The target was a bacterial Knr4/Smi1-like domain-containing protein.

Target sequence: MSLVENLKEHSEELGNGVEKKRVSDLEARLTISIPKDFTEYLFELNYAEVFGDPIYGIHPDDEVLDLYSQNKNMEHFRYGFLEVFANDIDGVIYIRPDTGAVYNANFGRPIANSFTEFVEMLLSEGS

Starting minibinder: MTQLEQLIKDLKEMGESPAEIERIVELFLKVKAAEGSEEDREREERYERLRDRLGEKREEYRARR

Folding the sequences together gives this model.
Amino acid sequence: MSLVENLKEHSEELGNGVEKKRVSDLEARLTISIPKDFTEYLFELNYAEVFGDPIYGIHPDDEVLDLYSQNKNMEHFRYGFLEVFANDIDGVIYIRPDTGAVYNANFGRPIANSFTEFVEMLLSEGS
Amino acid sequence: MTQLEQLIKDLKEMGESPAEIERIVELFLKVKAAEGSEEDREREERYERLRDRLGEKREEYRARR
């Protein structure tokens, strides 16, 4: 099941997405290519939750939800990791844009091969 | 085994180059050094306020429907 399909099925609140130009503008401002599953999330939803914890998006007026604000000029981003999510149990969650792999703040082994897989793991653990 | 020792072991088992291991260790140490800092506490507080605000928004949406 796709990331967007999983989120539509399981998230209490859903956004309405953003135009593709806003996603490409974000990629240009951060000088990265965001993995396709995550760009589809931005296009279609731009806001969703996993058990009440929001996934970051393009939210220029809400720093805590905003990908640009949570990544530009941050050490983790300088080292090639894009912060996209956090919750109390797993801590801060990153995507490595060049591989799509997902990491926690220990940065060793990836905890998932894609953000889609990471969300599937969270949903299966919570059920 | 320490978290740092485990990190290095994992990266070696994954076949990462020495340069890549050094780079990831540098990141890990910077993140660990920031734990418990004033900046880290402020970030955690902002996150908690966000979670509270989102709970309120969801109740408002439900009440309007």

All structures were computer models, and every effect on binding was predicted from them rather than measured.

The first mutant, p.Glu13Tyr, ranked worse than the starting design, which remained the incumbent. Glu13, on the binder's first helix, had formed a salt bridge with the target's Arg109. The mutant could not be placed reliably on the target, but losing the negative charge beside that arginine was a plausible cost.

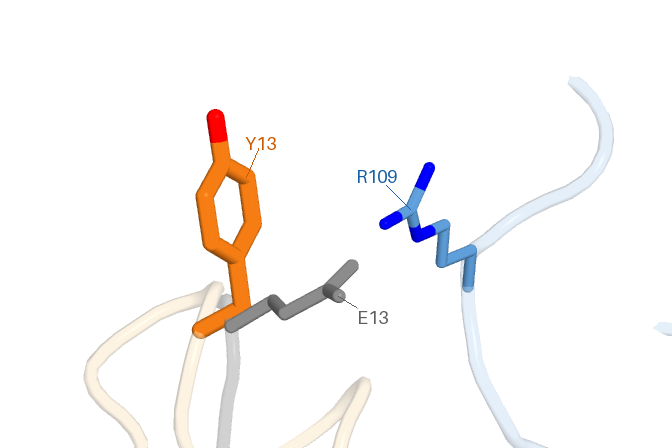
The p.Glu13Tyr edit beside target Arg109, with the old side chain in gray, the new one in orange and the target in blue. Each close-up shows one of several predicted models, with close polar atoms joined by dashes; some don't hold up in repeat predictions, and the text doesn't count them.

With p.Arg46Ile, on the third helix, predicted affinity was lower. The binder's Arg46 had rested against target Val64. Isoleucine might have seemed a natural partner for valine, but hydrophobic character alone apparently did not replace arginine's reach or charge. The new pose was too uncertain to say more.

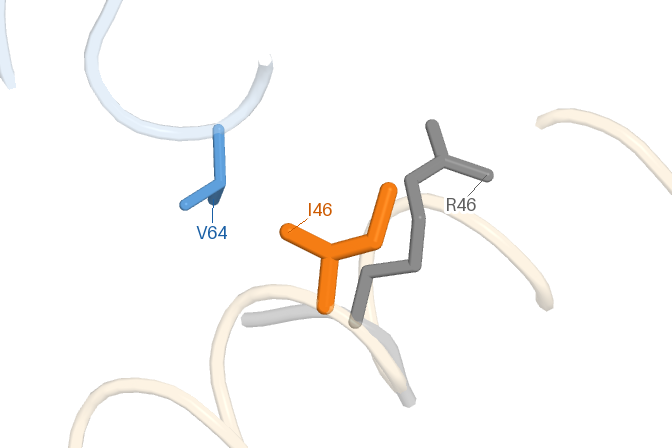
The p.Arg46Ile edit next to target Val64.

The double mutant p.Arg43Phe/p.Arg53Trp also ranked worse. These third-helix arginines had paired with the target's Glu83 and Asp62, respectively. Aromatic rings could not supply those salt bridges, which probably mattered, although no dependable pose emerged and neither edit was tested alone.

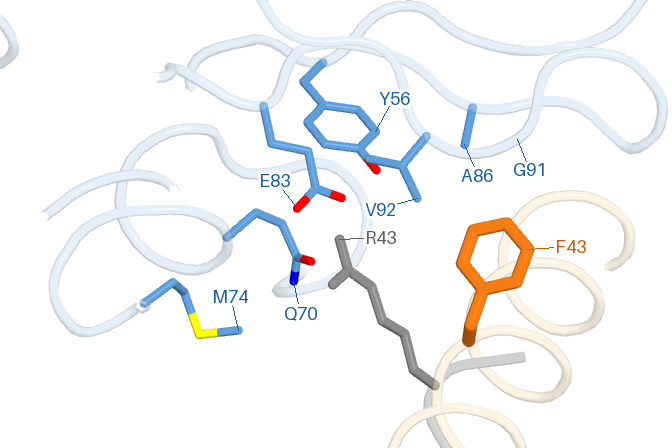
The p.Arg43Phe edit among target residues including Gln70, Met74 and Glu83.

Next came p.Leu54Tyr/p.Arg58His, which ranked about level with the incumbent and was not kept. The binder's Tyr54 preserved leucine's contact with target Pro54, reached target Tyr47 and Leu65, and hydrogen-bonded to Asp62. On the fourth helix, His58 lay against target Asp53 but gave up arginine's salt bridges to Glu12 and Glu49. Gains and losses, here and elsewhere in the interface, may have cancelled.

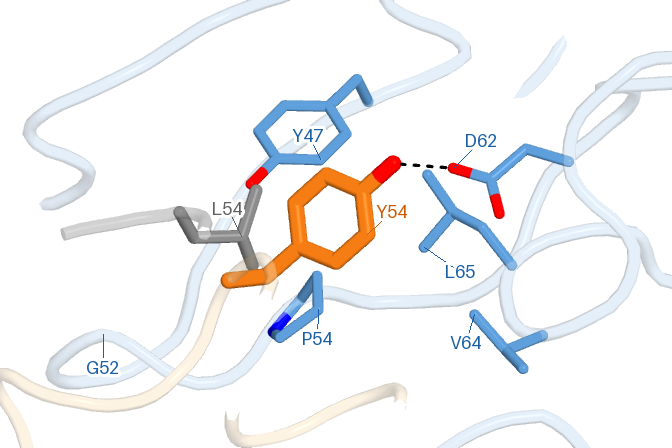
The p.Leu54Tyr edit with target Tyr47, Pro54, Asp62 and Leu65.

Predicted affinity was far lower for p.Leu27Lys/p.Arg58His. Leu27, on the binder's second helix, had nestled among the target's His76, Tyr79, Phe81 and Phe107. The mutant gave no trustworthy pose, but a charge in that aromatic patch was the likelier culprit, since His58 had already appeared in a mutant that held its rank.

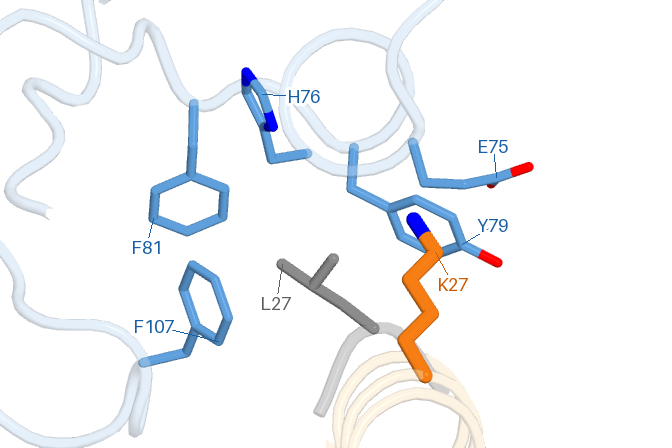
The p.Leu27Lys edit overlaid on the incumbent's pose, with target His76, Tyr79, Phe81 and Phe107.

The triple mutant p.Met14Glu/p.Leu50Ala/p.Arg51Gly ranked worse. In the incumbent, Met14 had leaned on target Arg109, Leu50 had covered target Pro54, Val64 and Leu65, and Arg51 had paired with target Asp53 and Asp88. Alanine and glycine presumably surrendered packing and charge pairing, and glycine may have loosened the helix, but the uncertain model left these effects unresolved.

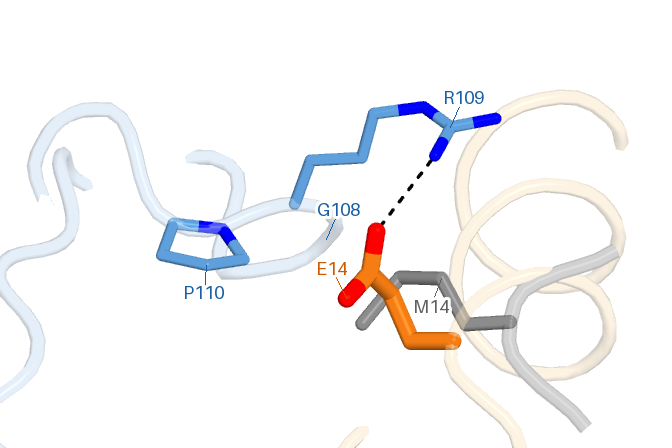
The p.Met14Glu edit near target Gly108, Arg109 and Pro110.

For p.Gln3Thr/p.Arg51Lys, predicted affinity was again lower. The binder's Gln3 had only grazed target Asn106. Lysine kept the charge at position 51, yet may have spanned target Asp53 and Asp88 less well than arginine's broad tip. With paired edits and no reliable pose, that remained a guess.

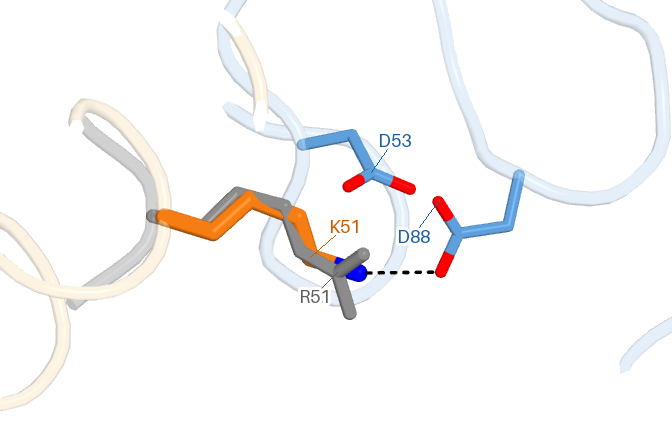
The p.Arg51Lys edit with target Asp53 and Asp88.

Then p.Leu27Lys/p.Arg46Phe/p.Tyr61Phe ranked far worse. The binder's Arg46 had touched target Val64, and its Tyr61 target Glu13; their replacements could not be positioned with confidence. Both mutants carrying Lys27 had now fallen steeply, strengthening the suspicion that the target's aromatic patch disfavored a charge there.

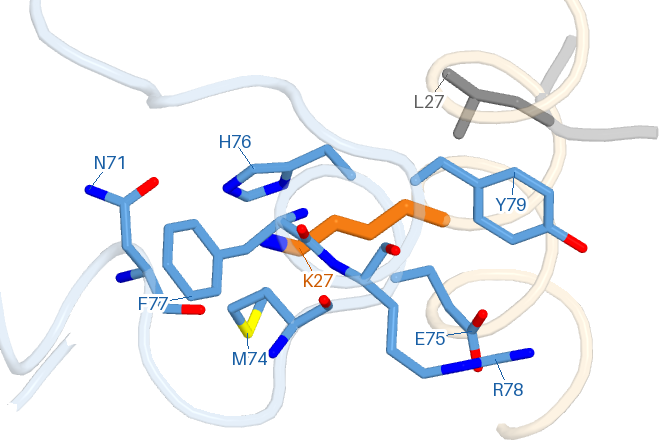
The p.Leu27Lys edit superimposed on the incumbent's pose, near target Glu75, His76 and Tyr79.

The single edit p.Tyr47Arg gave higher predicted affinity, and this mutant became the incumbent. The binder's Tyr47 had hydrogen-bonded to target Asp53 and the backbone of Ala86. Arginine instead made a hydrogen bond to target Tyr56 and a salt bridge to Glu83, while binder Arg43 gained packing against target Met74. Another positive charge on the third helix seemed to suit this acidic surface.

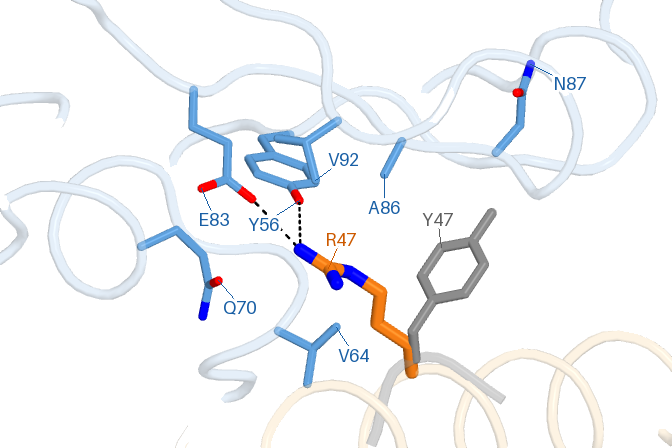
The p.Tyr47Arg edit with target Tyr56, Glu83 and Ala86.

Against that incumbent, p.Met14Tyr/p.Arg58Trp ranked far worse. The binder's Met14 had lain along target Arg109, while its Arg58 had paired with target Glu12 and hydrogen-bonded to the backbone of Gly52. Bulky rings may have fitted poorly where flexible chains had served, and a charge was lost, but no credible pose was available to check this.

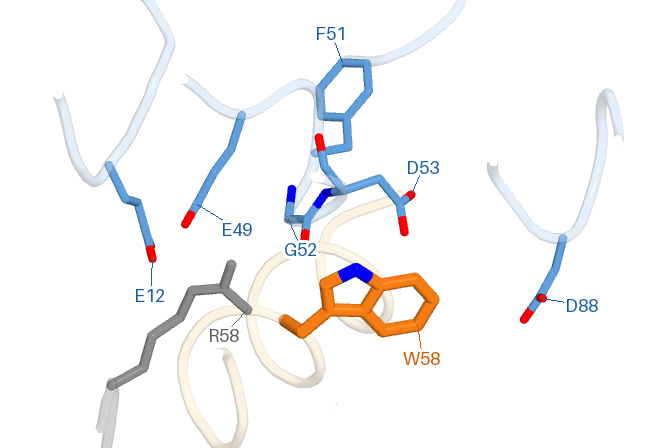
The p.Arg58Trp edit laid over the incumbent's pose, with target Glu12, Glu49 and Gly52.

With p.Glu35Pro/p.Arg49Glu/p.Arg51Tyr, predicted affinity was much lower. Binder position 51 exchanged a salt bridge to target Asp88 for a hydrogen bond to Asp53 and packing against Asp53 and Pro54. Positions 35 and 49 had no lasting target contact before or after. The binder's Arg43 also lost target Gln70 and Met74, and its Arg46 lost Val64, suggesting a disturbed third helix that could not be blamed on any one edit.

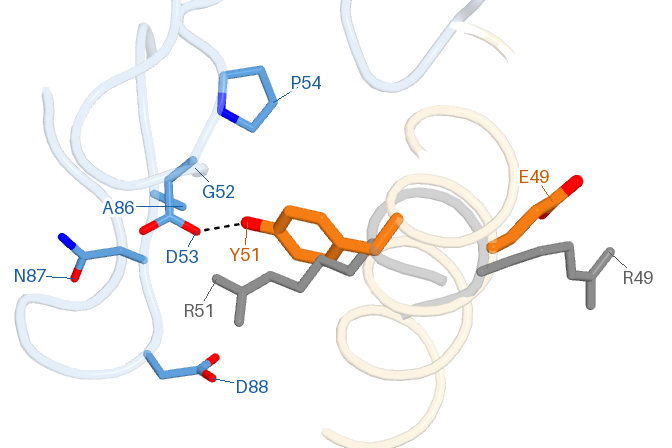
The p.Arg51Tyr and p.Arg49Glu edits, with target Asp53, Pro54 and Asp88.

The mutant p.Asp40Glu/p.Leu50Phe/p.Lys57Pro ranked better, and all three edits were carried forward. The binder's Phe50 kept leucine's contacts with target Val64 and Leu65 and also reached Pro54. Its Pro57 met target Phe51, where lysine had made no steady contact, while position 40 stayed out of the interface. The added nonpolar packing may have outweighed the loss of binder Arg51's bridge to target Asp88 and binder Leu54's contact with Pro54.

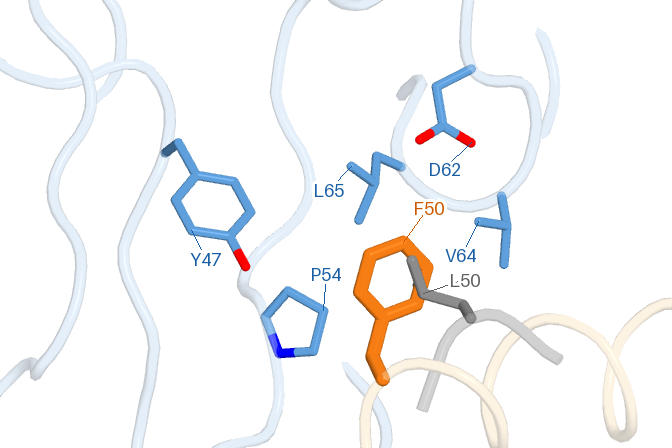
The p.Leu50Phe edit against target Pro54, Val64 and Leu65.

On that background, p.Glu22Ala/p.Glu38Pro/p.Arg51Tyr had higher predicted affinity and took over as incumbent. The binder's Arg51 had paired with target Asp53 and touched Asn87 and Asp88; tyrosine instead sat against target Pro54 and hydrogen-bonded to the backbone of Ala86. Binder positions 22 and 38 made no persistent target contact. Tyr51 had also appeared in a mutant that ranked far worse, so the accompanying edits or the changed background evidently mattered.

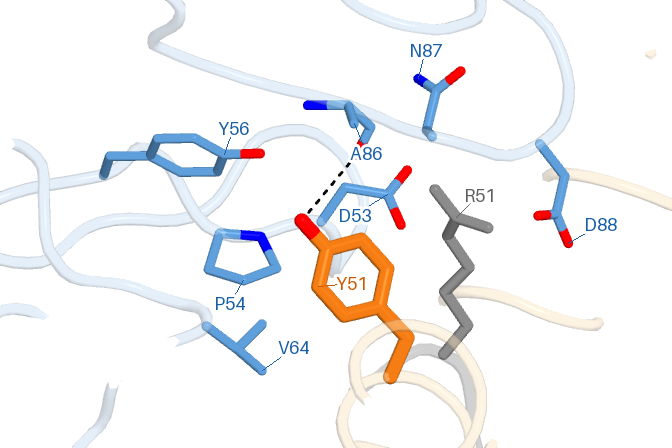
The p.Arg51Tyr edit among target Asp53, Pro54, Ala86 and Asp88.

At the binder's C-terminus, p.Arg65Glu ranked worse. Arginine had touched target Ile89 and formed salt bridges with Asp90 and Glu125. Glutamate lay against target His59 instead, and the pose shifted, bringing binder Arg58 and Arg62 to target Glu13. Repulsion from the former acidic partners was a reasonable explanation.

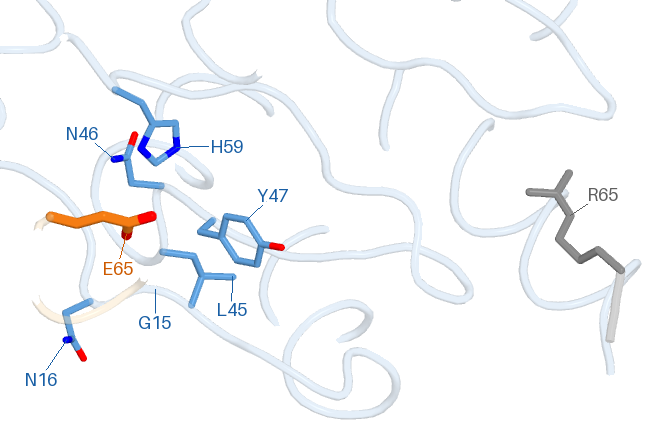
The p.Arg65Glu edit, with the old binder overlaid on the new pose, near target Tyr47 and His59.

Predicted affinity was far lower after p.Leu7Lys, on the first helix. Leucine had only brushed target Asn106, Phe107 and Gly108, and lysine gained a hydrogen bond to the Asn106 backbone. Other contacts came and went, with binder Ile24 losing target Phe81. These changes hardly explained so large a drop; perhaps leucine had supported the binder's own core.

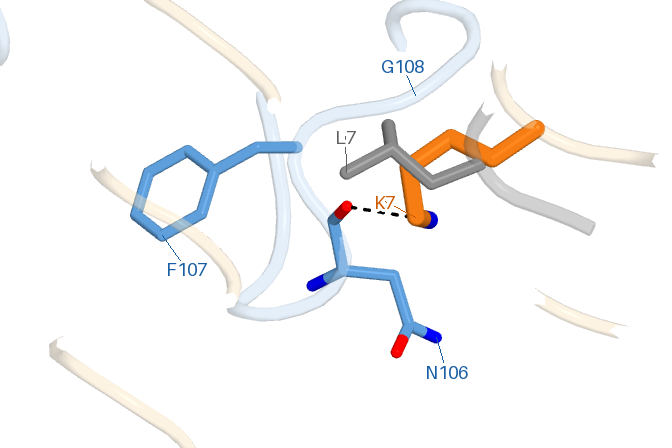
The p.Leu7Lys edit beside target Asn106, Phe107 and Gly108.

The combination p.Ala19Glu/p.Lys32Gln/p.Glu35Ile ranked worse. None of these positions, on the second helix and the following loop, held the target steadily in either design. The binder's Tyr51 lost its hydrogen bond to target Ala86, possibly an indirect effect, but the contacts did not reveal why.

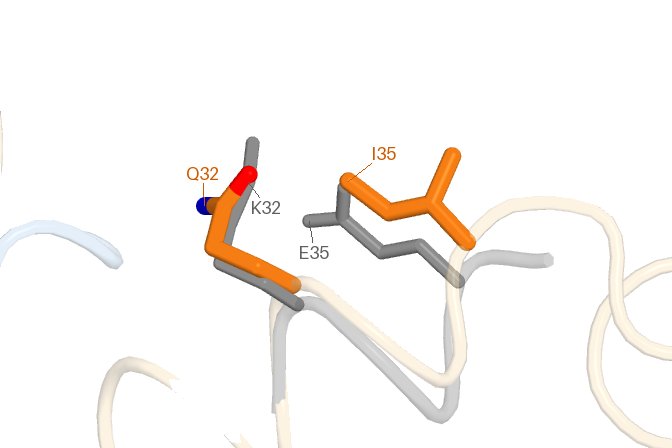
The p.Lys32Gln and p.Glu35Ile edits, with no target residue close enough to draw.

With p.Asp52Glu/p.Glu56Phe, predicted affinity was higher, making this mutant the incumbent. Neither position engaged the target consistently, before or after, and the only new contact was between binder Tyr51 and target Asn87. Glutamate's greater helix preference over aspartate might have helped, but the contacts left the gain largely unexplained.

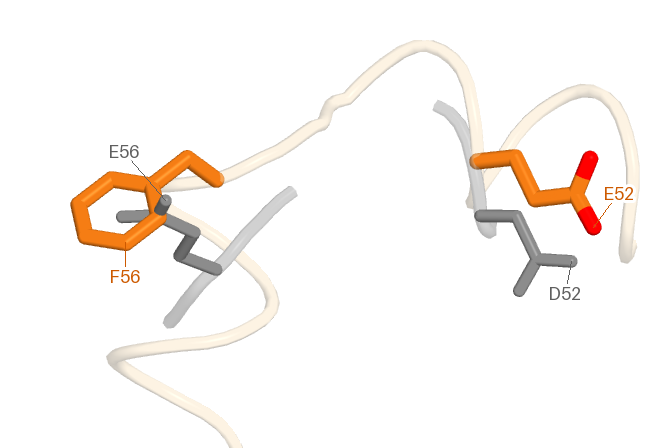
The p.Glu56Phe and p.Asp52Glu edits, with no target residue near enough to show.

The mutant p.Leu27Trp/p.Arg47Pro ranked far worse. The binder's Leu27 had still occupied the aromatic patch, and its Arg47 had by then settled against target Val64 and Ala86. Tryptophan may have been too large, and proline may have disrupted the third helix. No convincing pose emerged to distinguish these possibilities.

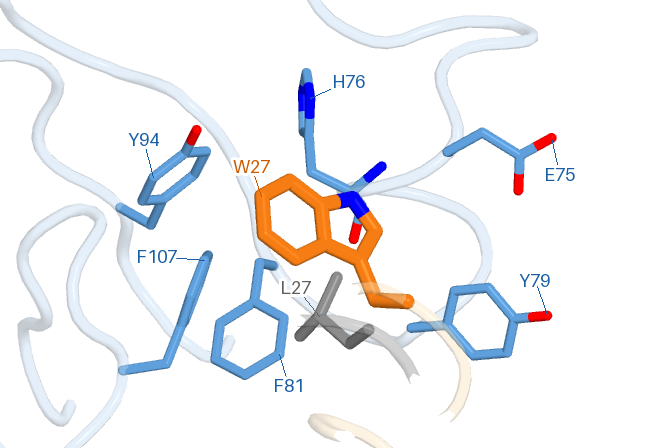
The p.Leu27Trp edit among target His76, Tyr79, Phe81 and Phe107.

The best design overall therefore carried p.Glu22Ala/p.Glu38Pro/p.Asp40Glu/p.Tyr47Arg/p.Leu50Phe/p.Arg51Tyr/p.Asp52Glu/p.Glu56Phe/p.Lys57Pro. It ranked far better than the start, and its interface was modelled with confidence.

Its sequence was: MTQLEQLIKDLKEMGESPAEIARIVELFLKVKAAEGSPEEREREERRERFYERLGFPREEYRARR

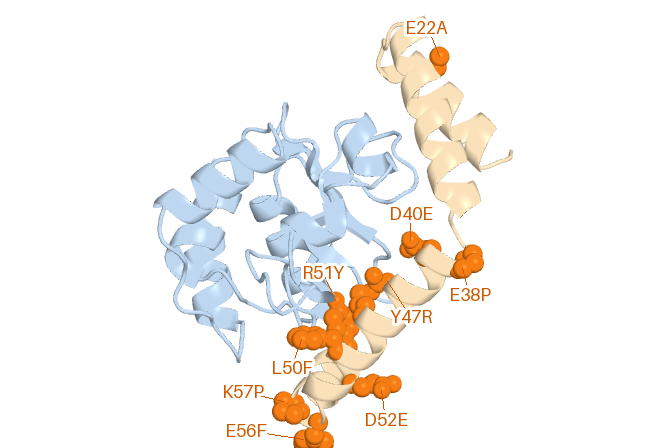
The whole final complex, with the target in pale blue, the binder in pale orange and the side chains that differ from the start as orange spheres.

Taken together, the predictions favored nonpolar packing bordered by complementary charges. On the binder's second helix, Ile24, Leu27 and Val31 covered the target's aromatic patch around Phe81 and Phe107, and a medium-sized hydrophobic residue seemed best suited to position 27. On the third helix, Phe50, Tyr51 and Leu54 covered target Pro54, Val64 and Leu65, although both aromatic residues arrived alongside other edits. Arginine at position 47 was the only gain isolated by a single edit.

Around that packing, the favored design placed acidic Asp10 and Glu13 against target Arg109, and Glu20 against target Arg96. Its Lys30 met target Glu75, and its arginines at 43, 46, 58, 62 and 65 met the target's other acidic residues. The predictions argued against reversing the charge at 65, and generally against trading these charged side chains for hydrophobic ones. They also disfavored lysine at binder position 7 and mutants carrying lysine or tryptophan at 27, proline at 47, or very small residues at 50 and 51.